A minibinder against a cupin domain, mutation by mutation

One tyrosine stands out on our target, a cupin domain-containing protein from Alphaproteobacteria. It lies among strands rich in hydrophobic side chains and dotted with charges, and our 86-residue starting binder rests a helix against it. Structures and binding effects here are all computed, not measured, and may be mistaken.

Here is the target: MIPSSPGMIVEARGMTEGVKDASALYEVERRAQYGARPGFRITELQISPSQKVPWHYHSNIQDTFYVVEGTLRIFLQQPKEEVRLVRGQTFSVPPKRPHLVTNGGDTSAVFLVLQGIGDYDFVPLT

And here is the starting binder: MKKKKKKKKRKKLKPQLEALRIFIKFLAKSTGDEGEKESAKYIADYAKKHGLVKILLHLIKLIKKLAIHNPAALKFVRELKKLLKK

Predicted starting complex, target first:
């Protein structure tokens, strides 16, 4: 049980409550954002086999992933789930559900993140 | 053979990625005006030439479903869908 502090590091580490621009929080091969106005927010990401969008959640918006090239492996919590997406497939993550987006193959993955209406933030877990 | 293939171009997009980026760019800028018919035709022609019609139709359906809500963008998407369906 706990101890007051340790391990948890908890929230202490994720204490950046949520940021409006997550581009500095992880590396990608290429990023482009199209349309950032109410009800229209789409981001294109390209990640190498070793790059990832780290564990995070969004407080208010739903993510939907659409794979354009390559493969994604998405790990989720609440509940635990692992999803693999190939070209043309989609998966949606509701607000507040933690998820980790990784490359599921040996070549670059290109995908869209389509985001719904709501105030955007990015809340990292680690 | 090893030496002479320095294809130096850093990275270039395959036609399907280029068409997708063009489509998304026009979608994001849609205002519902006249220039958008020409843009929709350009994208439709490009998609037909490169075998991207089914991918774009799927993406259009997804955009409508996901509550990305912009009247002008939806108008552009409707025009493009008509052109893609022959």
């Amino acid at each position: 049980m706990i101890p007051s502090s340790p391990g948890m590091i908890v929230e202490a580490r994720g204490m950046t409550e949520g940021v409006k621009d997550a581009s500095a929080l992880y590396e990608v091969e290429r990023r482009a954002q199209y349309g950032a106005r109410p009800g229209f927010r789409i981001t294109e990401l390209q990640i190498s086999p070793s790059q990832k969008v780290p564990w995070h959640y969004h407080s208010n918006i739903q993510d939907t992933f659409y794979v354009v090239e390559g493969t994604l492996r998405i790990f989720l919590q609440q509940p635990k789930e692992e999803v693999r997406l190939v070209r043309g497939q989609t998966f949606s993550v509701p607000p507040k559900r933690p998820h980790l987006v990784t490359n599921g193959g040996d070549t670059s993955a290109v995908f869209l993140v389509l985001q719904g209406i709501g105030d955007y933030d990015f809340v990292p877990l680690t | 053979m090893k030496k002479k293939k320095k294809k130096k171009k850093r990275k270039k997009l395959k036609p399907q990625l280029e068409a997708l980026r063009i489509f998304i760019k026009f979608l994001a800028k849609s205002t519902g005006d006249e220039g958008e018919k020409e843009s929709a035709k350009y994208i439709a022609d490009y998609a037909k030439k490169h075998g991207l019609v089914k991918i774009l139709l799927h993406l259009i359906k997804l955009i409508k479903k996901l509550a990305i809500h912009n009247p002008a963008a939806l108008k552009f998407v409707r025009e493009l869908k008509k052109l893609l369906k022959k």

That tyrosine is target Y66, and it faces the binder's helix 3. Helix 1 runs across target V68, Y34 and F40. Mutations always refer to the binder, and each mutant is built on, and compared with, the best design so far.

We begin with H58F, in helix 3, where the histidine rests on target Y66. This variant is predicted to be affinity-lowering, so we keep the start. The model cannot place it reliably, which leaves no contacts to explain the result.

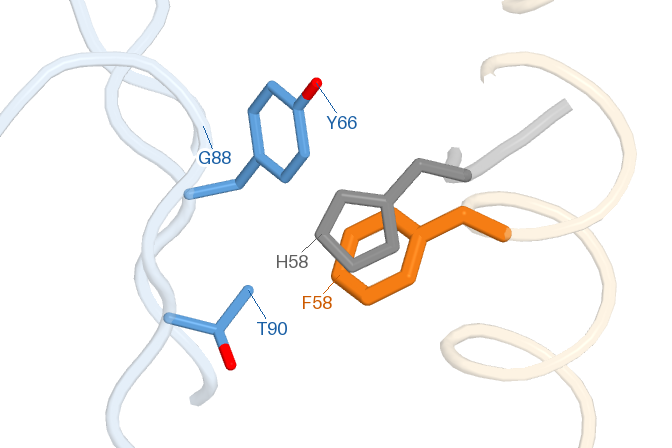
H58F beside target Y66, G88 and T90, with the old side chain gray, the new one orange and the target's residues blue. Here and below, any dashes link polar atoms that lie close in one sampled model; some don't hold up in repeat predictions, and the text doesn't count them.

Next come I55R in helix 3 and A73Q in helix 4. The isoleucine grazes target Y66, and the alanine has no steady partner. With both, the predicted result is an improvement in binding, and we carry them forward. Q73 hydrogen-bonds to target R37, while binder S30 loses its bond there. R55 lies against target R87 despite their like charges. Arginines can stack, which may help, but either mutation could be responsible.

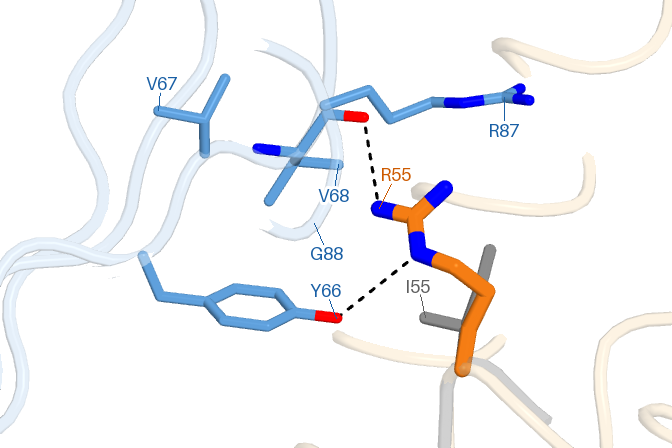
I55R with target Y66, V68 and R87.

Now take K25V, L62Y and I68V. K25 touches target Y34, L62 sits on target Y66 and T90, and the loop residue I68 has no lasting contact. When these are introduced, the modelled complex is far weaker, and we drop them. No dependable pose emerges. Tyrosine may be too bulky at 62, but that is a guess.

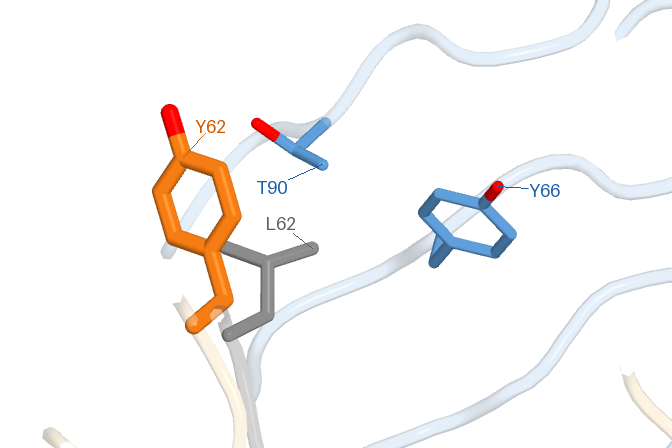
L62Y, overlaid on the earlier pose, with target Y66 and T90.

The next mutant combines R21F, L27Y and Q73Y. R21 forms a salt bridge with target E44 near target R30, L27 meets target F40, and Q73 bonds to target R37. The predicted interaction loses a great deal of strength, so we pass. Again the placement is uncertain. Giving up polar partners for aromatic bulk is a plausible cause.

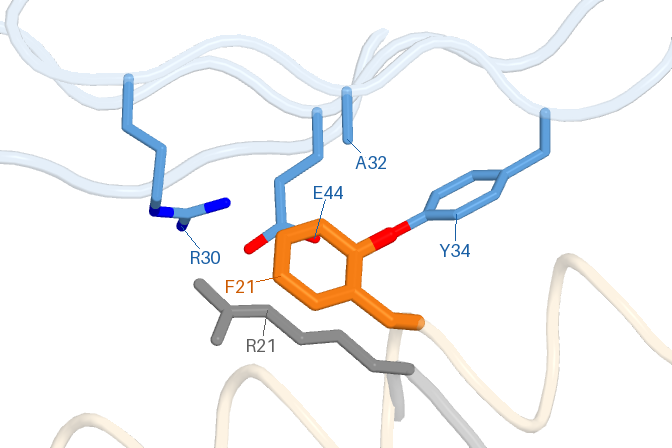
R21F with target R30, Y34 and E44.

Consider R10Q, A28N and A67K. Of the old residues, only A28 in helix 1 has a steady contact, with target F40. The set is a large predicted loss for binding and is discarded. N28 hydrogen-bonds to target Y34 and R37, Q10 stays free, and K67 brushes target I117, which binder H69 lets go. The new bonds apparently fail to make up for the lost packing.

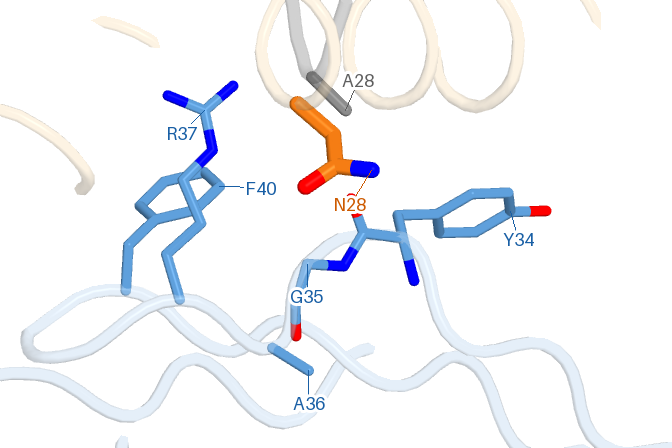
A28N with target Y34, R37 and F40.

R55L changes only the arginine lying against target R87. Predicted binding is severely impaired, and the arginine stays. There is no trustworthy pose, but removing a like charge evidently brings no relief. The long, polar-tipped side chain seems to supply something leucine cannot.

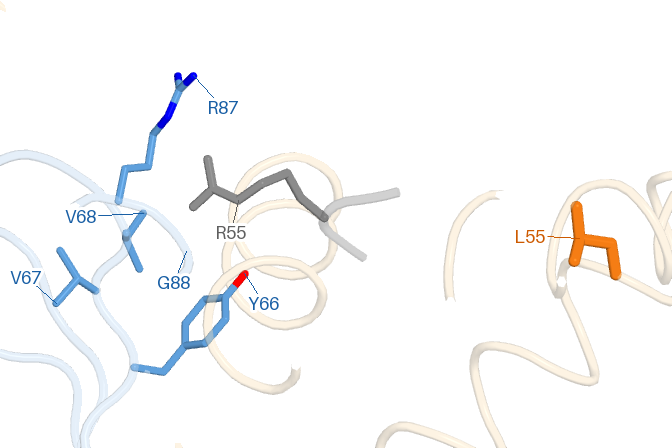
R55L, overlaid on the earlier pose, with target Y66, V68 and R87.

I24L alters a helix 1 residue nestled against target Y34, I42 and L112. The variant is computed to be affinity-enhancing and becomes the best design so far. Leucine keeps target Y34 and L112, while binder L20 gains target L112 and R21 settles against target R30. The contact with target I42 goes, as does that of A28 with target F40. Moving the side chain's branch away from the backbone probably lets the helix seat better.

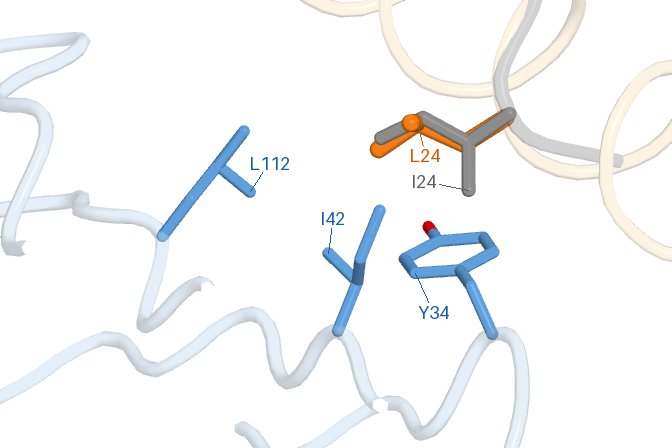
I24L with target Y34, I42 and L112.

We turn to Q16R, R21H and H58G. Q16 skims target E69, R21 bridges to target E44, and H58 lightly touches target Y66 and G88. Were the binder to take these on, we would expect a large loss of binding, so it does not. R16 pairs with target E69 but nears the positive target R87. H21 offers only a hydrogen bond in place of the salt bridge, and G58 loses touch. Any of these could contribute, as could glycine's tendency to loosen helices.

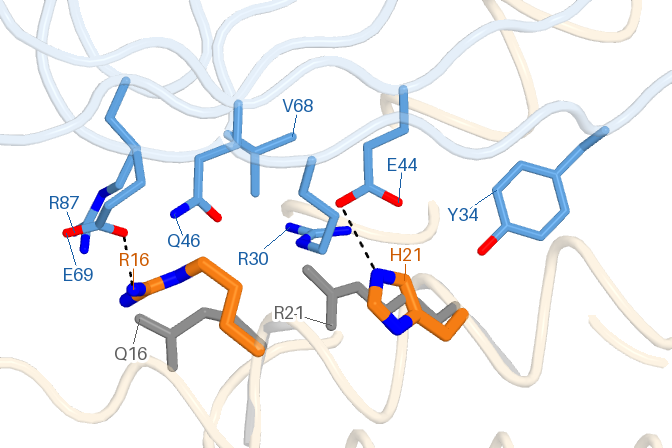
R21H and Q16R with target R30, E44, E69 and R87.

Then we have L20E, A28Q and L59I. L20 covers target V68 and L112, A28 touches target Y34, and L59 spans target Y66 and L112. With these introduced, the predicted complex is weaker, and we leave them behind. Q28 bonds to the backbone of target G35, but I59 loses target L112. E20 puts an acid on a greasy patch near target E44, a likely cost.

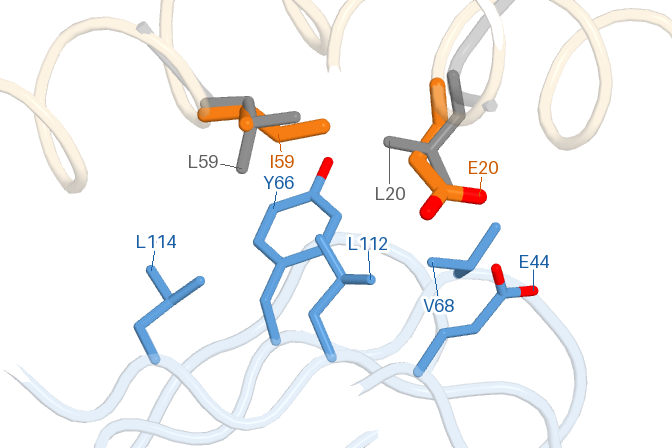
L20E and L59I with target E44, Y66, V68 and L112.

Next are A28I, A67Q and H69M. A28 meets target Y34, while A67 and H69 just graze target G39 and I117, respectively. The modelled interaction keeps about the strength of the best design so far, which we retain. I28 adds target F40, Q67 brushes target I117, and M69 has no steady partner. Small gains and losses may cancel.

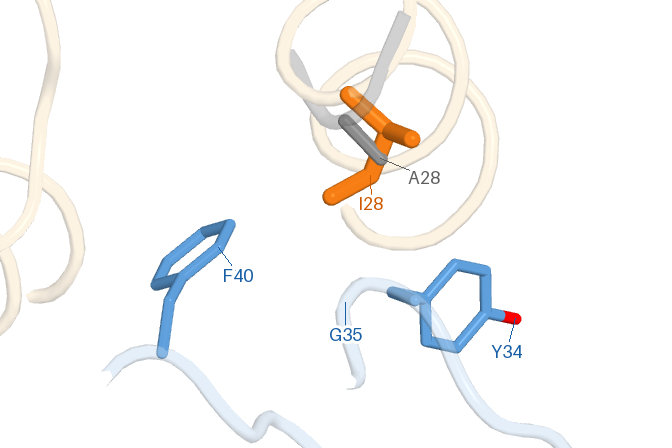
A28I with target Y34, G35 and F40.

Now come L24Y, A28Y and R55D. L24 lies on target Y34 and L112, A28 on target Y34, and R55 on target R87. Together they are a heavy predicted loss for binding, and we reject them. D55 makes a salt bridge with target R87, but the binder shifts. Y24 trades target L112 for I42, Y28 moves to target G35, and binder R21 and K25 lose packing. The tyrosines may crowd helix 1, though losing R55 could be enough.

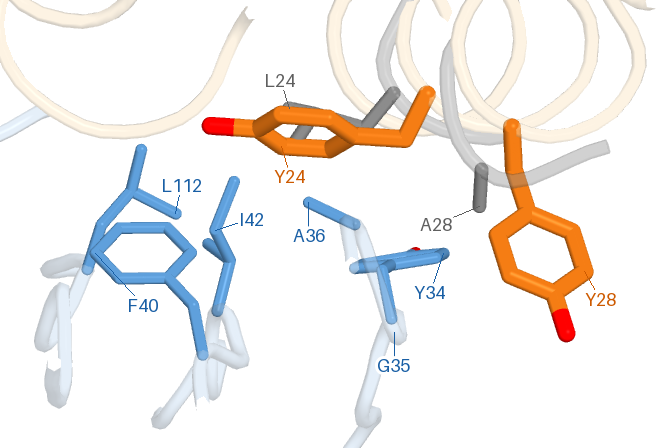
L24Y and A28Y with target Y34, G35, I42 and L112.

Take K14P, L17F and H58A. K14, in a loop, pairs with target E69, L17 rests on target V68, and H58 skims target Y66 and G88. Computed binding is strongly impaired, so none is kept. Proline gives up the salt bridge, and A58 touches nothing steadily. F17 still meets target V68, but binder L20 loses its packing, perhaps levered away by the ring.

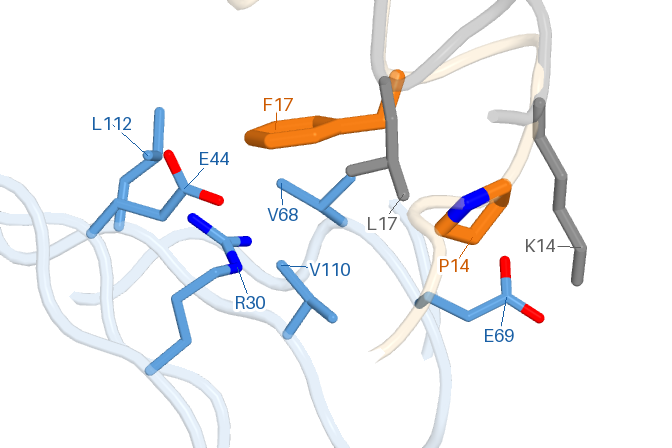
L17F and K14P with target V68, E69 and V110.

Another mutant carries L17K, L24P and I68L. The old residues touch target V68, target Y34 and L112, and target F40, respectively. It is predicted to be sharply affinity-lowering and is set aside. K17 gains a salt bridge with target E69, but L68 loses target F40, and binder P24 and L20 both lose target L112. Proline lacks the backbone hydrogen a helix needs, making it a natural suspect.

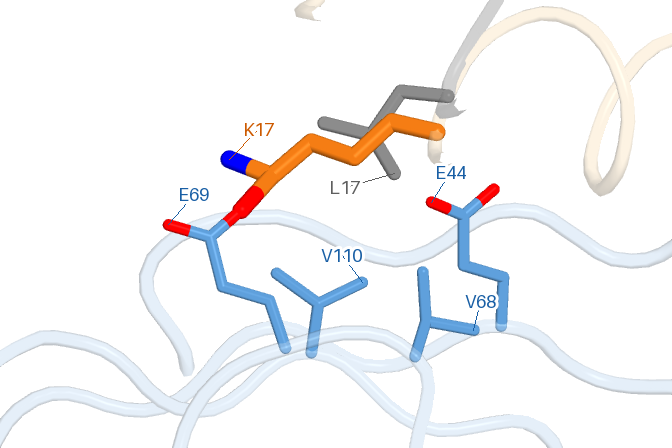
L17K with target E44, V68 and E69.

I68E replaces the loop isoleucine that leans on target F40. The expected result is an improvement in binding, and we adopt it. The glutamate itself has no steady contact, but binder L66 reaches target Q115 and binder N70 hydrogen-bonds to target R37. The benefit looks indirect, perhaps from a loop that settles differently.

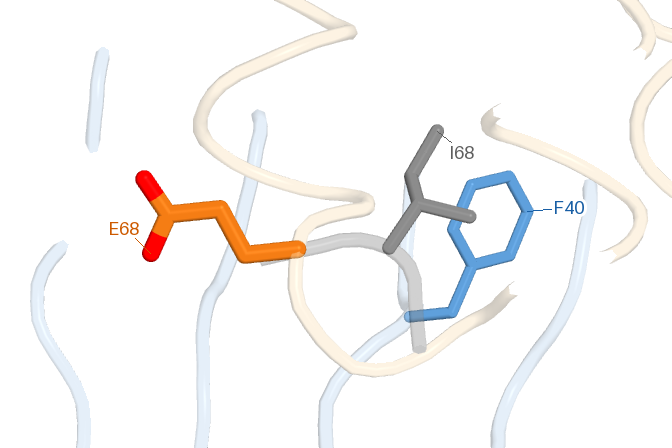
I68E beside target F40.

Back in helix 3, we try R55N and I63F. R55 lies against target R87 and here bonds to the backbone of target V68, while I63 touches target I42. The modelled complex is much weaker, so we move on without them. F63 adds target L114, but N55 has no steady partner, binder L59 loses target L112, and N70 loses target R37. Asparagine may be too short, although the new ring could share the blame.

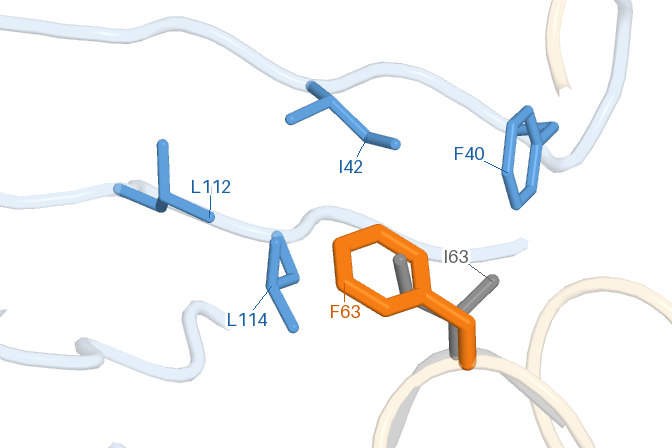
I63F with target F40, I42, L112 and L114.

Now we combine H58F, L66T and A67Q. H58 rests on target Y66, L66 touches target I42, L114 and Q115, and A67 has no steady partner. The predicted interaction gains strength, and all are carried forward. F58 covers target Y66 and T90. T66 meets target T64 and L114 and bonds backbone to backbone with target G116. Q67 lies on target F40 and I42 and bonds to the backbone of target R41 and G116, while binder E68 bonds to target G39.

A few contacts go, including binder N70 with target R37, but the new hydrogen bonds probably anchor the loop. H58F fared worse alone and A67Q appeared in a neutral mutant, so context seems to matter.

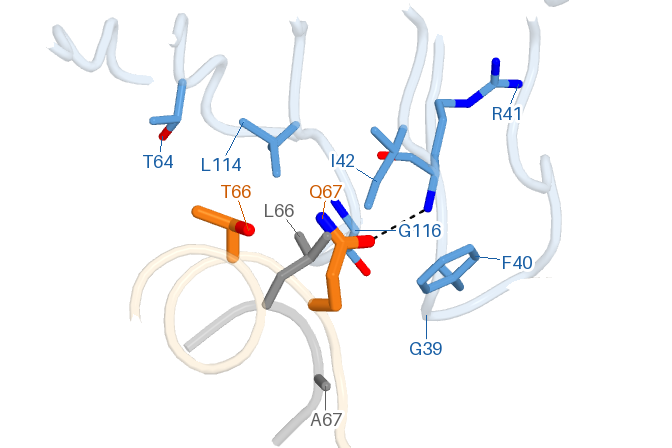
L66T and A67Q with target F40, R41, I42, T64, L114 and G116.

Consider Q16E, L20M and H69L. Q16 grazes target Y66, V68 and R87, L20 covers target V68 and L112, and H69 has no lasting contact. The set is a predicted gain for binding, and we keep it. E16 forms a salt bridge with target R87, M20 holds leucine's contacts and adds target E44, and L69 meets target F40. Binder E68, N70 and Q73 gather around target R37 as A28 releases it. Charge pairing and extra packing may both help.

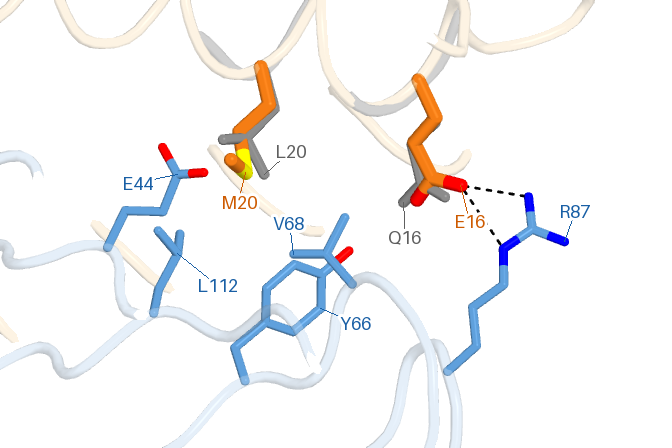
L20M and Q16E with target E44, V68, R87 and L112.

We also try R55T and Q67L. R55 lies against target R87, and Q67 touches target F40 and I42 while bonding to the backbone of target R41. Predicted binding is badly impaired, and both are dropped. The model finds no convincing pose. Threonine lacks arginine's reach and leucine lacks glutamine's amide, so either could matter.

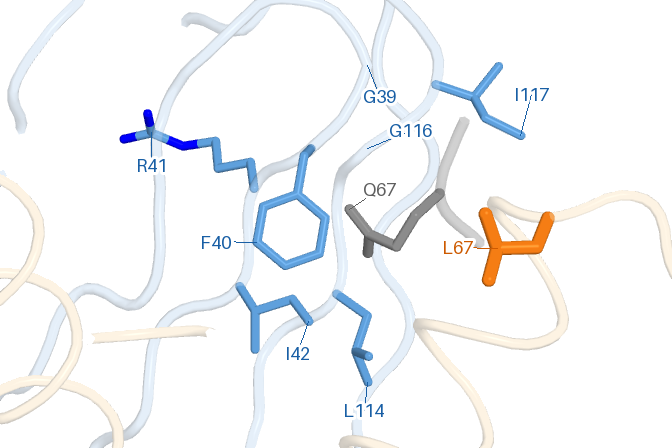
Q67L, overlaid on the earlier pose, with target F40, R41, I42 and G116.

The overall best thus carries Q16E, L20M, I24L, I55R, H58F, L66T, A67Q, I68E, H69L and A73Q. It is predicted to bind far better than the start, with a confidently modelled interface.

Its sequence is: MKKKKKKKKRKKLKPELEAMRIFLKFLAKSTGDEGEKESAKYIADYAKKHGLVKRLLFLIKLIKKTQELNPAQLKFVRELKKLLKK

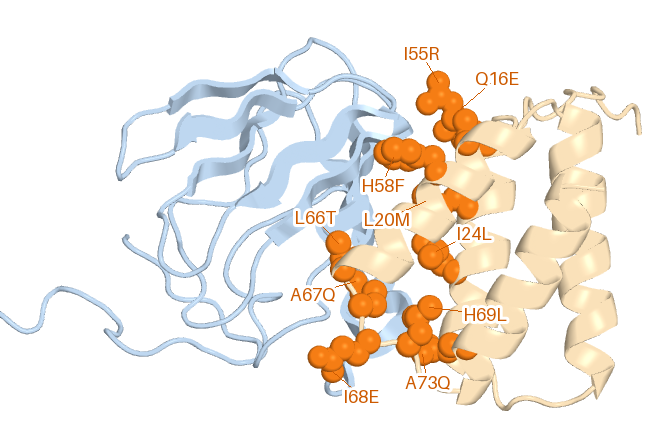
The final complex, target pale blue and binder pale orange, with side chains that differ from the start as orange spheres.

So what does this target want? The predictions favor a hydrophobic core. Binder L17, M20 and L24 cover target V68, L112 and Y34, while F58, L59 and L62 surround target Y66, with phenylalanine at 58 favored only alongside the changes at 66 and 67. At the rim, they favor binder K14, E16 and R21 paired with target E69, R87 and E44, and arginine at 55 despite its like-charged neighbor. Beyond helix 3, they favor T66, Q67 and E68 bonding to the target's backbone, leucine at 69 against target F40, and glutamine at 73 reaching target R37.

The predictions disfavor every tested replacement of binder R55. With less certainty, since these came in groups, they also disfavor proline or tyrosine at 24, an acid at 20, bulky rings at 17 or 62, and giving up the salt bridges at 14 and 21.